Side-chain requirements of a minibinder against an archaeal cyclophilin-like protein

A site that mixes aromatic rings with charged groups poses a chemical problem, because a binder must cover nonpolar surface without stripping water from charges that it cannot pair. The site studied here, on an archaeal cyclophilin TM1367-like domain-containing protein, had tryptophan, tyrosine and glutamate on its strands, with proline, isoleucine and basic residues in nearby loops.

The target sequence was: MMKIKIKVKDFEVEGELYEDVAPKTVSAIAKALPIKGIVNRWGDEIYFETDVVVDEEENSKKFVELGDITYWIPGRAICIFFGKTPISDDKIRPASAVNVIGKVKDWEKFKDVWDGKQLKYLKNDIFSNFYLND

The starting design, a 66-residue helical minibinder, was: MSPFQQFLVRIRELRKQGASKEELARVIKQFRDENGKPLGAKKLQAYIEDQGAEAADHFIDAYFAQ

This is the structural model for those sequences.
């Protein structure tokens, strides 16, 4: 698993990316780190467009769980779920199938994140602090 | 009303007028928000492709109810 930090203006949370079940998606994201984006809110989901291109489904699911980090192929977007989307019933439903690629800790902190907030994905590597500079 | 909200109202009207999935797709493809971004409309399109044209009504109703 690859550890990451997700930095929002008011807080940071840690997450992990699943290199084993989503190797191509995670590799592409890792090569593009740090990734910056402007948040869009859709129910208890935030998402933002990236320059990361993956056209292959990996660990693809139509329903997700609290704290899931996902890559949404149609939008080239990273999506983070911390509750139900507007189209959810008893399960958390993305707009369409997503590559489930990781998990955030403390997903409740995203409930106060709204449109326009800047979000950064940073590599979380305690043993090589200078690696975060790149 | 935001550009995306105006767009959703337009899609609802087209649905009421009997617009096909293909007609909706053409309108959705053209949308851009105030920052030039199509991403919200791509969510609607993806939902319609997955669940059918009737899903547009659900998507729009849910969007305005939140």
């Amino acid at each position: 698993m690859m550890k990451i930090k997700i930095k929002v203006k008011d807080f940071e949370v840690e997450g992990e990316l699943y290199e084993d079940v989503a190797p191509k998606t995670v590799s592409a994201i890792a090569k593009a780190l740090p990734i910056k984006g402007i948040v869009n809110r859709w129910g208890d989901e935030i998402y933002f467009e990236t320059d990361v291109v993956v056209d292959e489904e990996e660990n693809s699911k139509k329903f997700v769980e609290l704290g899931d980090i996902t890559y949404w192929i149609p939008g080239r977007a990273i999506c983070i779920f911390f509750g139900k989307t507007p189209i959810s019933d008893d399960k958390i439903r993305p707009a369409s199938a997503v590559n489930v690629i990781g998990k955030v800790k403390d997903w409740e902190k995203f409930k106060d994140v709204w449109d326009g907030k800047q979000l950064k994905y940073l590599k979380n590597d305690i043993f090589s602090n200078f690696y975060l500079n790149d | 009303m935001s550009p995306f909200q105006q767009f959703l109202v337009r899609i609802r009207e087209l649905r009421k007028q009997g617009a096909s999935k293909e007609e909706l797709a053409r309108v959705i493809k053209q949308f851009r928000d105030e920052n030039g971004k199509p991403l919200g409309a791509k969510k609607l399109q993806a939902y319609i492709e997955d669940q059918g044209a009737e899903a547009a009504d659900h998507f729009i109703d849910a969007y305005f109810a939140q």

All structures and outcomes were computed, so each verdict reflects a predicted interface and not a measured affinity. Each step modified the baseline, the best design up to that point, and only substitutions from an improved variant were carried forward. Residues belong to the binder unless assigned to the target.

The first step combined K37R, K43R and H58Y, and the variant was predicted to perform worse than the baseline. K37 had formed a salt bridge with target E49, and H58 had rested on target I87. K43, in helix 3, had lain against target W42, Y47, W72 and A95 while pairing with target E45. Although the arginines preserved charge, the variant could not be placed reliably on the target.

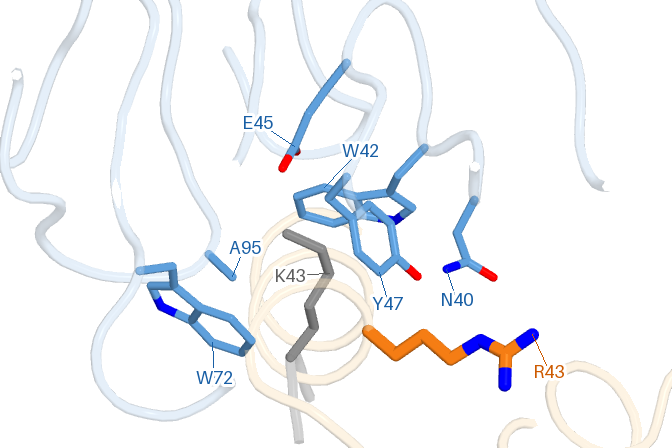
K43R overlaid on the earlier pose near target W42, E45, Y47 and W72, with the old side chain gray, the new one orange and target residues blue. In every panel, a dashed line is a polar contact in that particular model; only those that persist from model to model count as bonds in the text.

A25K, in helix 2, produced looser predicted binding than the baseline. The alanine had made no steady contact with the target, so the contacts did not explain why the binding pose became uncertain.

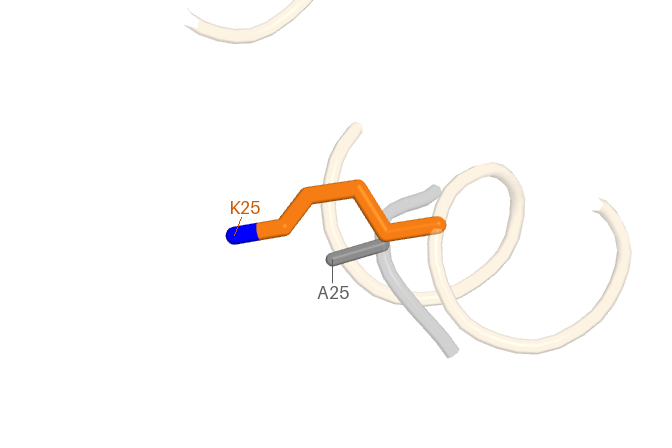
A25K, with no target residue close enough to draw.

With L39I, Y47W and A62S in place, modelled engagement was poorer. L39 had packed against target Y47, W72 and G75, binder Y47 against target I87, and A62 against target P86. No dependable pose emerged. Branching nearer the backbone, a larger ring or an added hydroxyl could each have disturbed these nonpolar contacts.

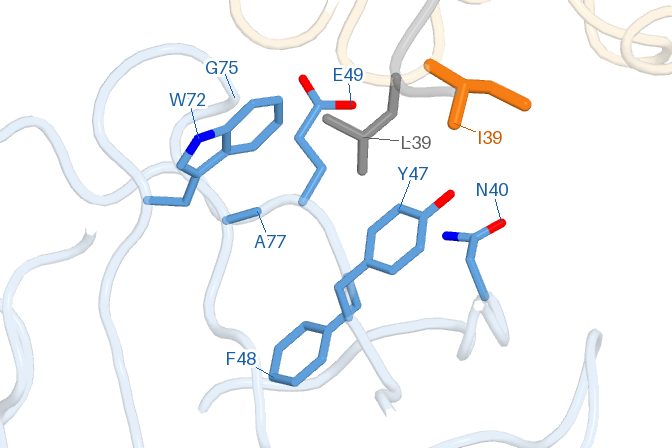
L39I overlaid on the earlier pose, with target Y47, E49, W72 and G75.

The R26E, K43P and Q51E variant performed worse in prediction, and its position was unresolved. R26 had lacked a steady partner, and Q51 had only grazed target R93. Proline at 43 was the likeliest cause, since it removed the charge that paired with target E45 and tends to break helices.

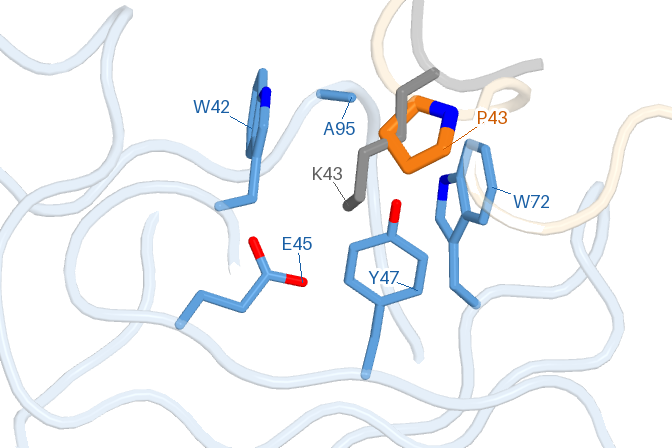
K43P with target W42, E45, Y47, W72 and A95.

K21E gave predicted binding about equivalent to the baseline and was not kept. Neither residue made steady target contact from helix 2, which may explain why the charge reversal was tolerated.

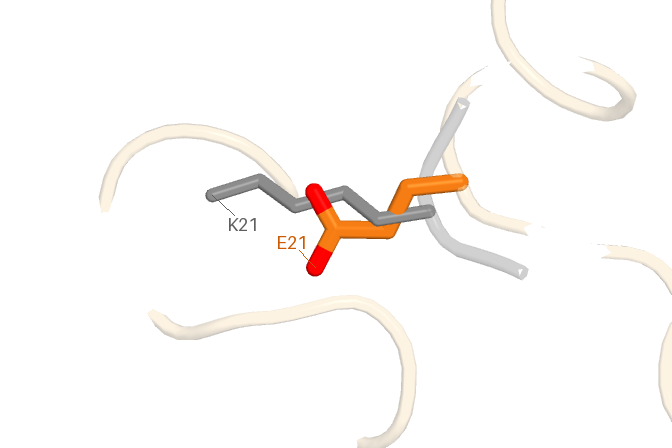
K21E, with no target residue within drawing distance.

With L39M, K42R and F59E, the target was predicted to be engaged less well, and no clear pose was found. L39 and K42 had both touched target W72, while F59, in helix 4, had packed against target W42. A carboxylate is a poor replacement for a phenyl ring beside tryptophan, although its effect was not isolated.

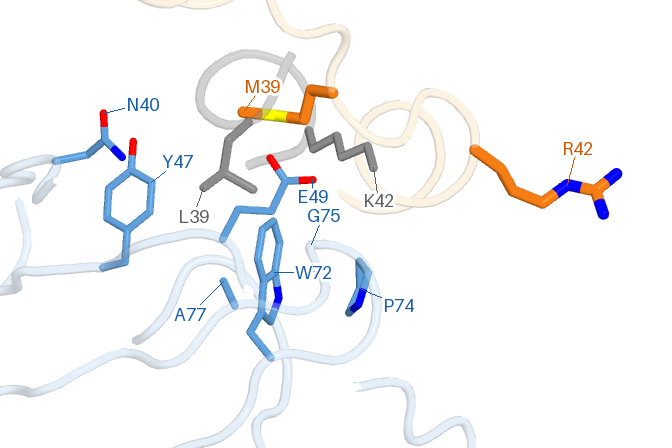
K42R and L39M overlaid on the earlier pose, with target Y47, W72, P74 and G75.

The variant carrying A46L, Y47F and Q66Y fared worse in the calculations. A46 had lightly touched target W72, A95 and S96, binder Y47 had met target I87, and Q66 had hydrogen-bonded to the backbone of target G43. Crowding by leucine or loss of the glutamine amide might have mattered, but the new pose was too uncertain to tell.

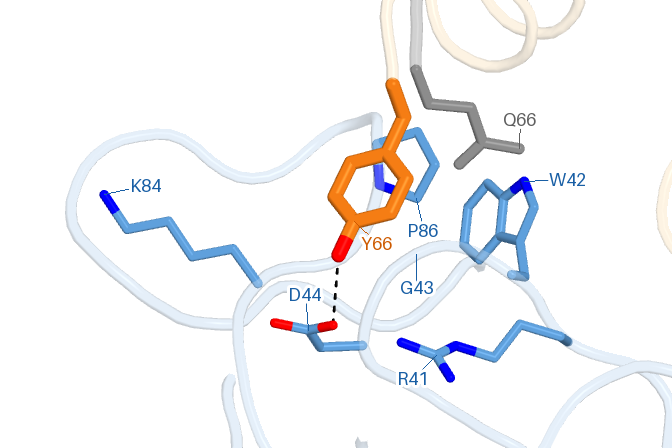
Q66Y with target W42, G43, D44 and P86.

Q5E, G40L and K42M together produced far tighter predicted binding and became the new baseline. G40 had scarcely reached target Y47, whereas L40 packed against target W42. M42 kept the lysine's contact with target W72 and extended to target P74 and G75. Position 5 stayed out of the interface, and Q66 lost its hydrogen bond. Added nonpolar packing from helix 3 plausibly drove the gain, perhaps helped by replacing a flexible glycine, but no single substitution could be credited.

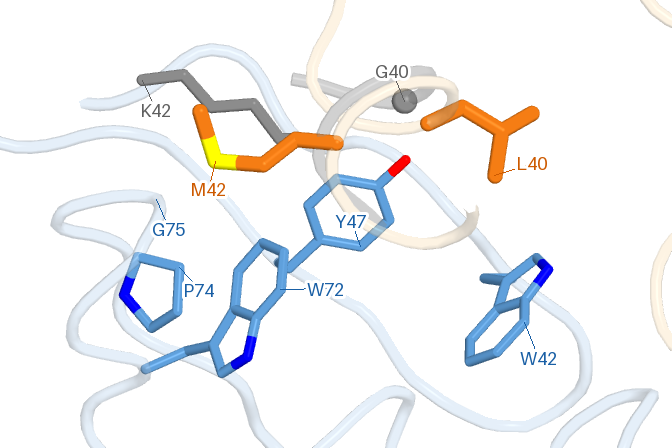
K42M and G40L with target W42, Y47, W72, P74 and G75.

With M42K, K43M and A56L in place, predicted engagement was far worse. The restored K42 only brushed target W72, P74 and G75. M43 still met target W42 and A95 but lost target Y47, W72 and the E45 salt bridge, suggesting that a similar length without the charge was insufficient. Position 56 made no steady contact in either form. L40 and H58 also lost their packing, and the return of Y63 to target W42 and of Q66 to target G43 did not compensate.

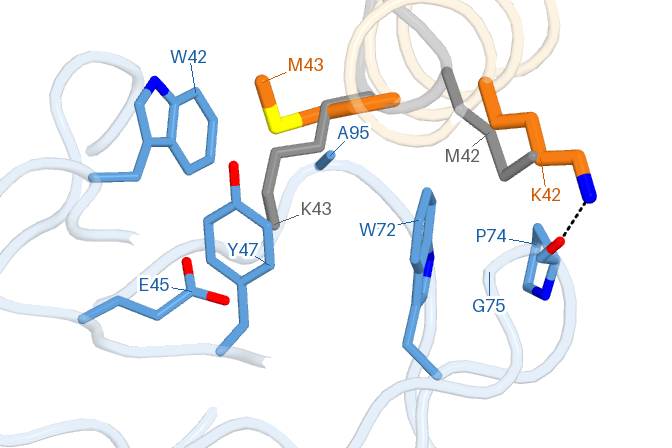
K43M and M42K with target W42, E45, Y47 and W72.

The H58W variant was predicted to perform far worse than the baseline. Tryptophan lost the contact that histidine had made from helix 4 with target I87, perhaps because the larger ring did not fit beside that loop. M42 also left target G75, although K37 gained a salt bridge with target E49.

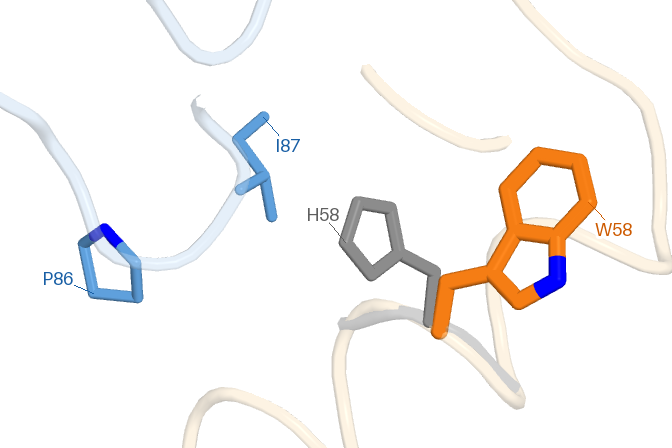
H58W with target P86 and I87.

D50F, in helix 3, loosened predicted binding. A salt bridge with target K62 gave way to packing against target K62, S96 and A97. Charge pairing appeared to be worth more than added nonpolar contact on this partly polar patch.

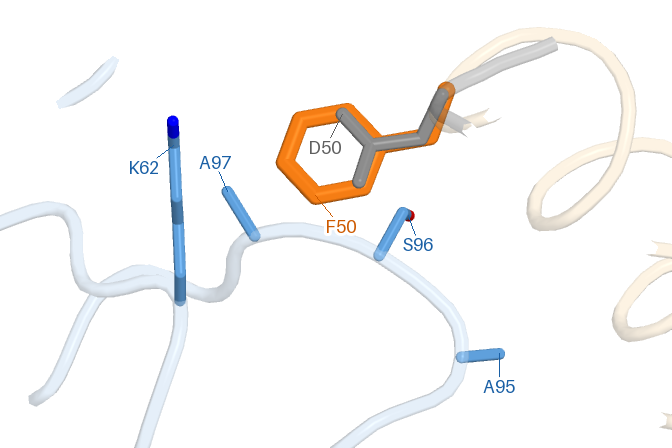
D50F with target K62, A95, S96 and A97.

With H58Y alone, modelled engagement was far poorer. Tyrosine packed against target I87 as histidine had, so the contacts did not explain the decline. Taken with H58W, the result suggested a preference for histidine's smaller ring or particular polarity.

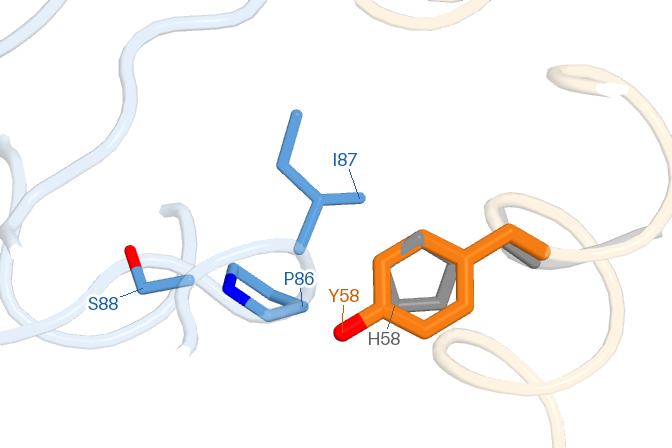
H58Y with target P86, I87 and S88.

The A25K, M42K and H58E variant performed far worse in prediction. K42 retained target W72 but not target P74 or G75, E58 hardly reached target I87, and position 25 remained outside the interface. Charged side chains probably suited these nonpolar partners poorly, and a new hydrogen bond from binder Y47 to target R93 did not offset the loss.

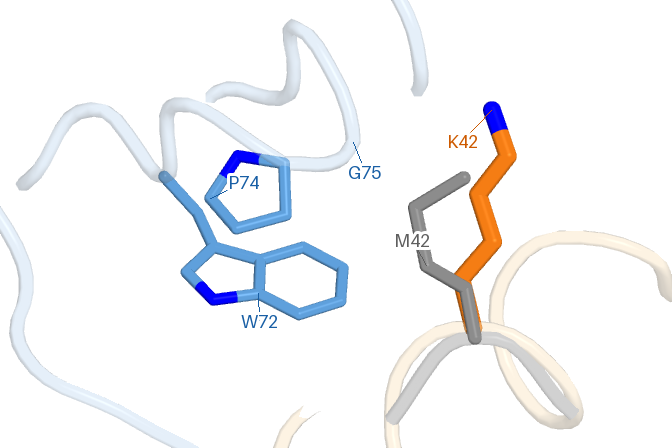
M42K with target W72, P74 and G75.

R32Y produced tighter predicted binding and entered the baseline. Neither residue made steady target contact from helix 2, and M42 even lost its packing against target P74 and G75. The contacts therefore did not account for the gain, which might have arisen within the binder's own fold.

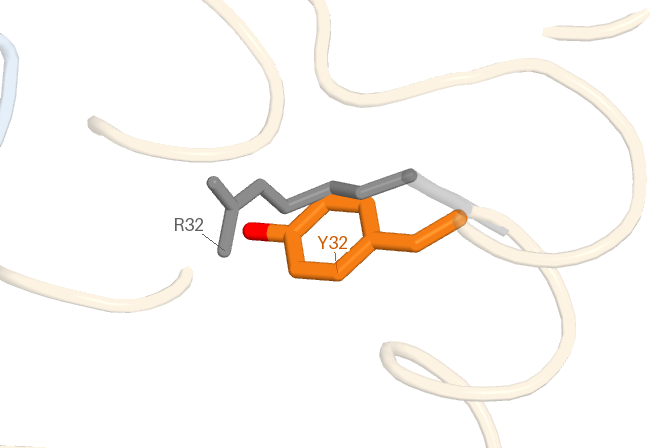
R32Y, with no target residue near enough to show.

With F7L, A25K and Q45H in place, the target was predicted to be engaged better, and all three were retained. These positions, in helices 1, 2 and 3 respectively, had no steady target contact before or after, but M42 regained target P74, suggesting an indirect effect. A25K had been unfavorable alone, so its cost either depended on context or was outweighed here.

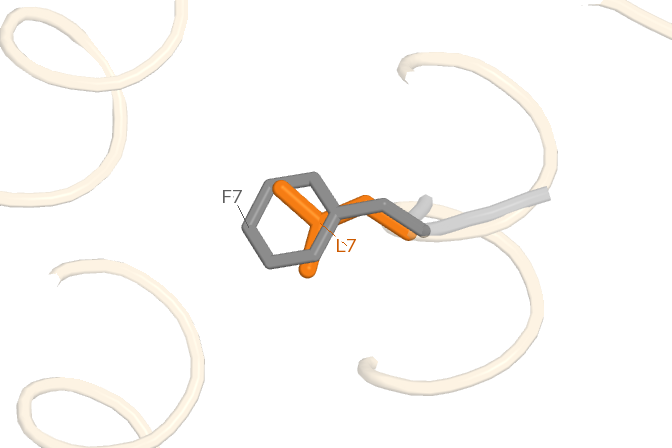
F7L, with no target residue close enough to draw.

The L40P, K43Q and H58D variant was computed to perform far worse and had no reliable pose. L40 had covered target W42, K43 had joined the aromatic cluster and target E45, and H58 had met target I87. A proline in helix 3, a lost positive charge and a carboxylate beside isoleucine were all plausible liabilities.

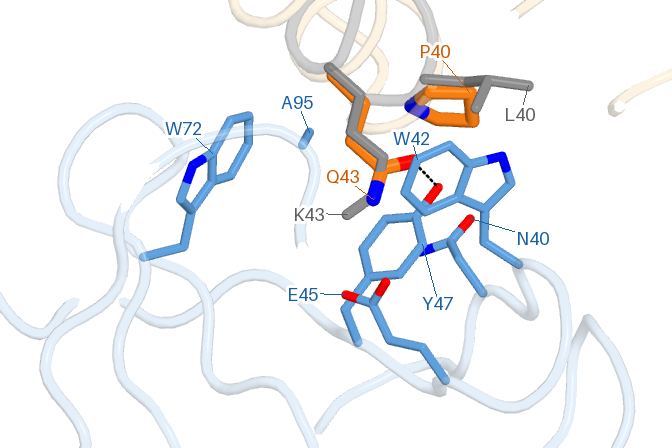
K43Q and L40P with target W42, E45, Y47 and W72.

K43L, A46S and H58W produced far looser predicted binding, with the binder's placement again uncertain. Leucine could not pair with target E45, and serine added polarity where A46 had come to pack against target W72. H58W had already been very unfavorable alone, so the share of the other two was unknown.

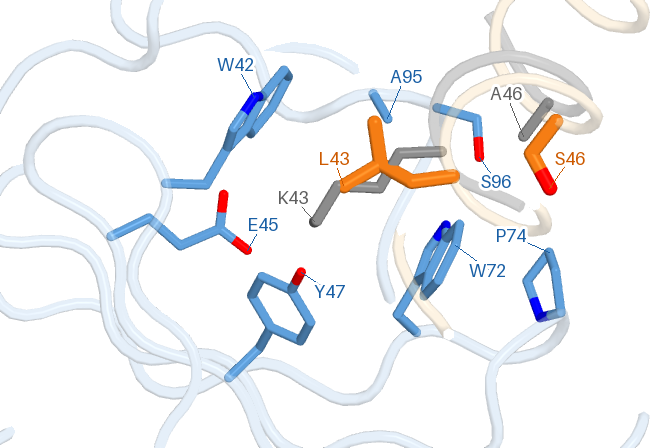
K43L and A46S with target W42, E45, Y47, W72 and A95.

The best design overall carried Q5E, F7L, A25K, R32Y, G40L, K42M and Q45H. Its interface was modelled with confidence, and it was predicted to perform far better than the starting design.

Its sequence was: MSPFEQLLVRIRELRKQGASKEELKRVIKQFYDENGKPLLAMKLHAYIEDQGAEAADHFIDAYFAQ

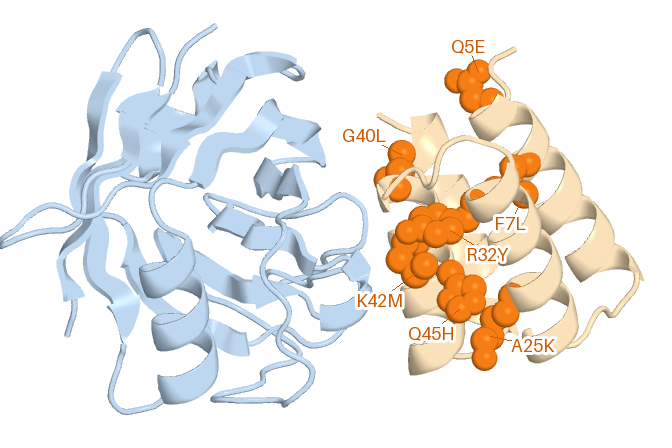
The final complex, with the target pale blue, the binder pale orange and side chains that differ from the start as orange spheres.

Overall, the predictions favored a largely nonpolar face on helix 3, with L39 against target Y47, L40 against target W42, and M42 and the small A46 against target W72. Within that face they favored lysine at 43, whose hydrocarbon chain can lie along aromatic rings while its amine pairs with target E45. Every variant that replaced it fared worse, although each also carried other substitutions. Binder Y47 and H58 on target I87, F59 on target W42, and A62 and Q66 on target P86 completed the interface.

Single substitutions favored histidine over larger aromatics at 58, aspartate over phenylalanine at 50 (although its salt bridge was not among the final contacts), and tyrosine over arginine at 32, away from the interface. Less directly, the predictions argued against proline in helix 3, against removing the charge at 43, and against placing charged side chains at 42, 58 or 59, where the target offered nonpolar partners.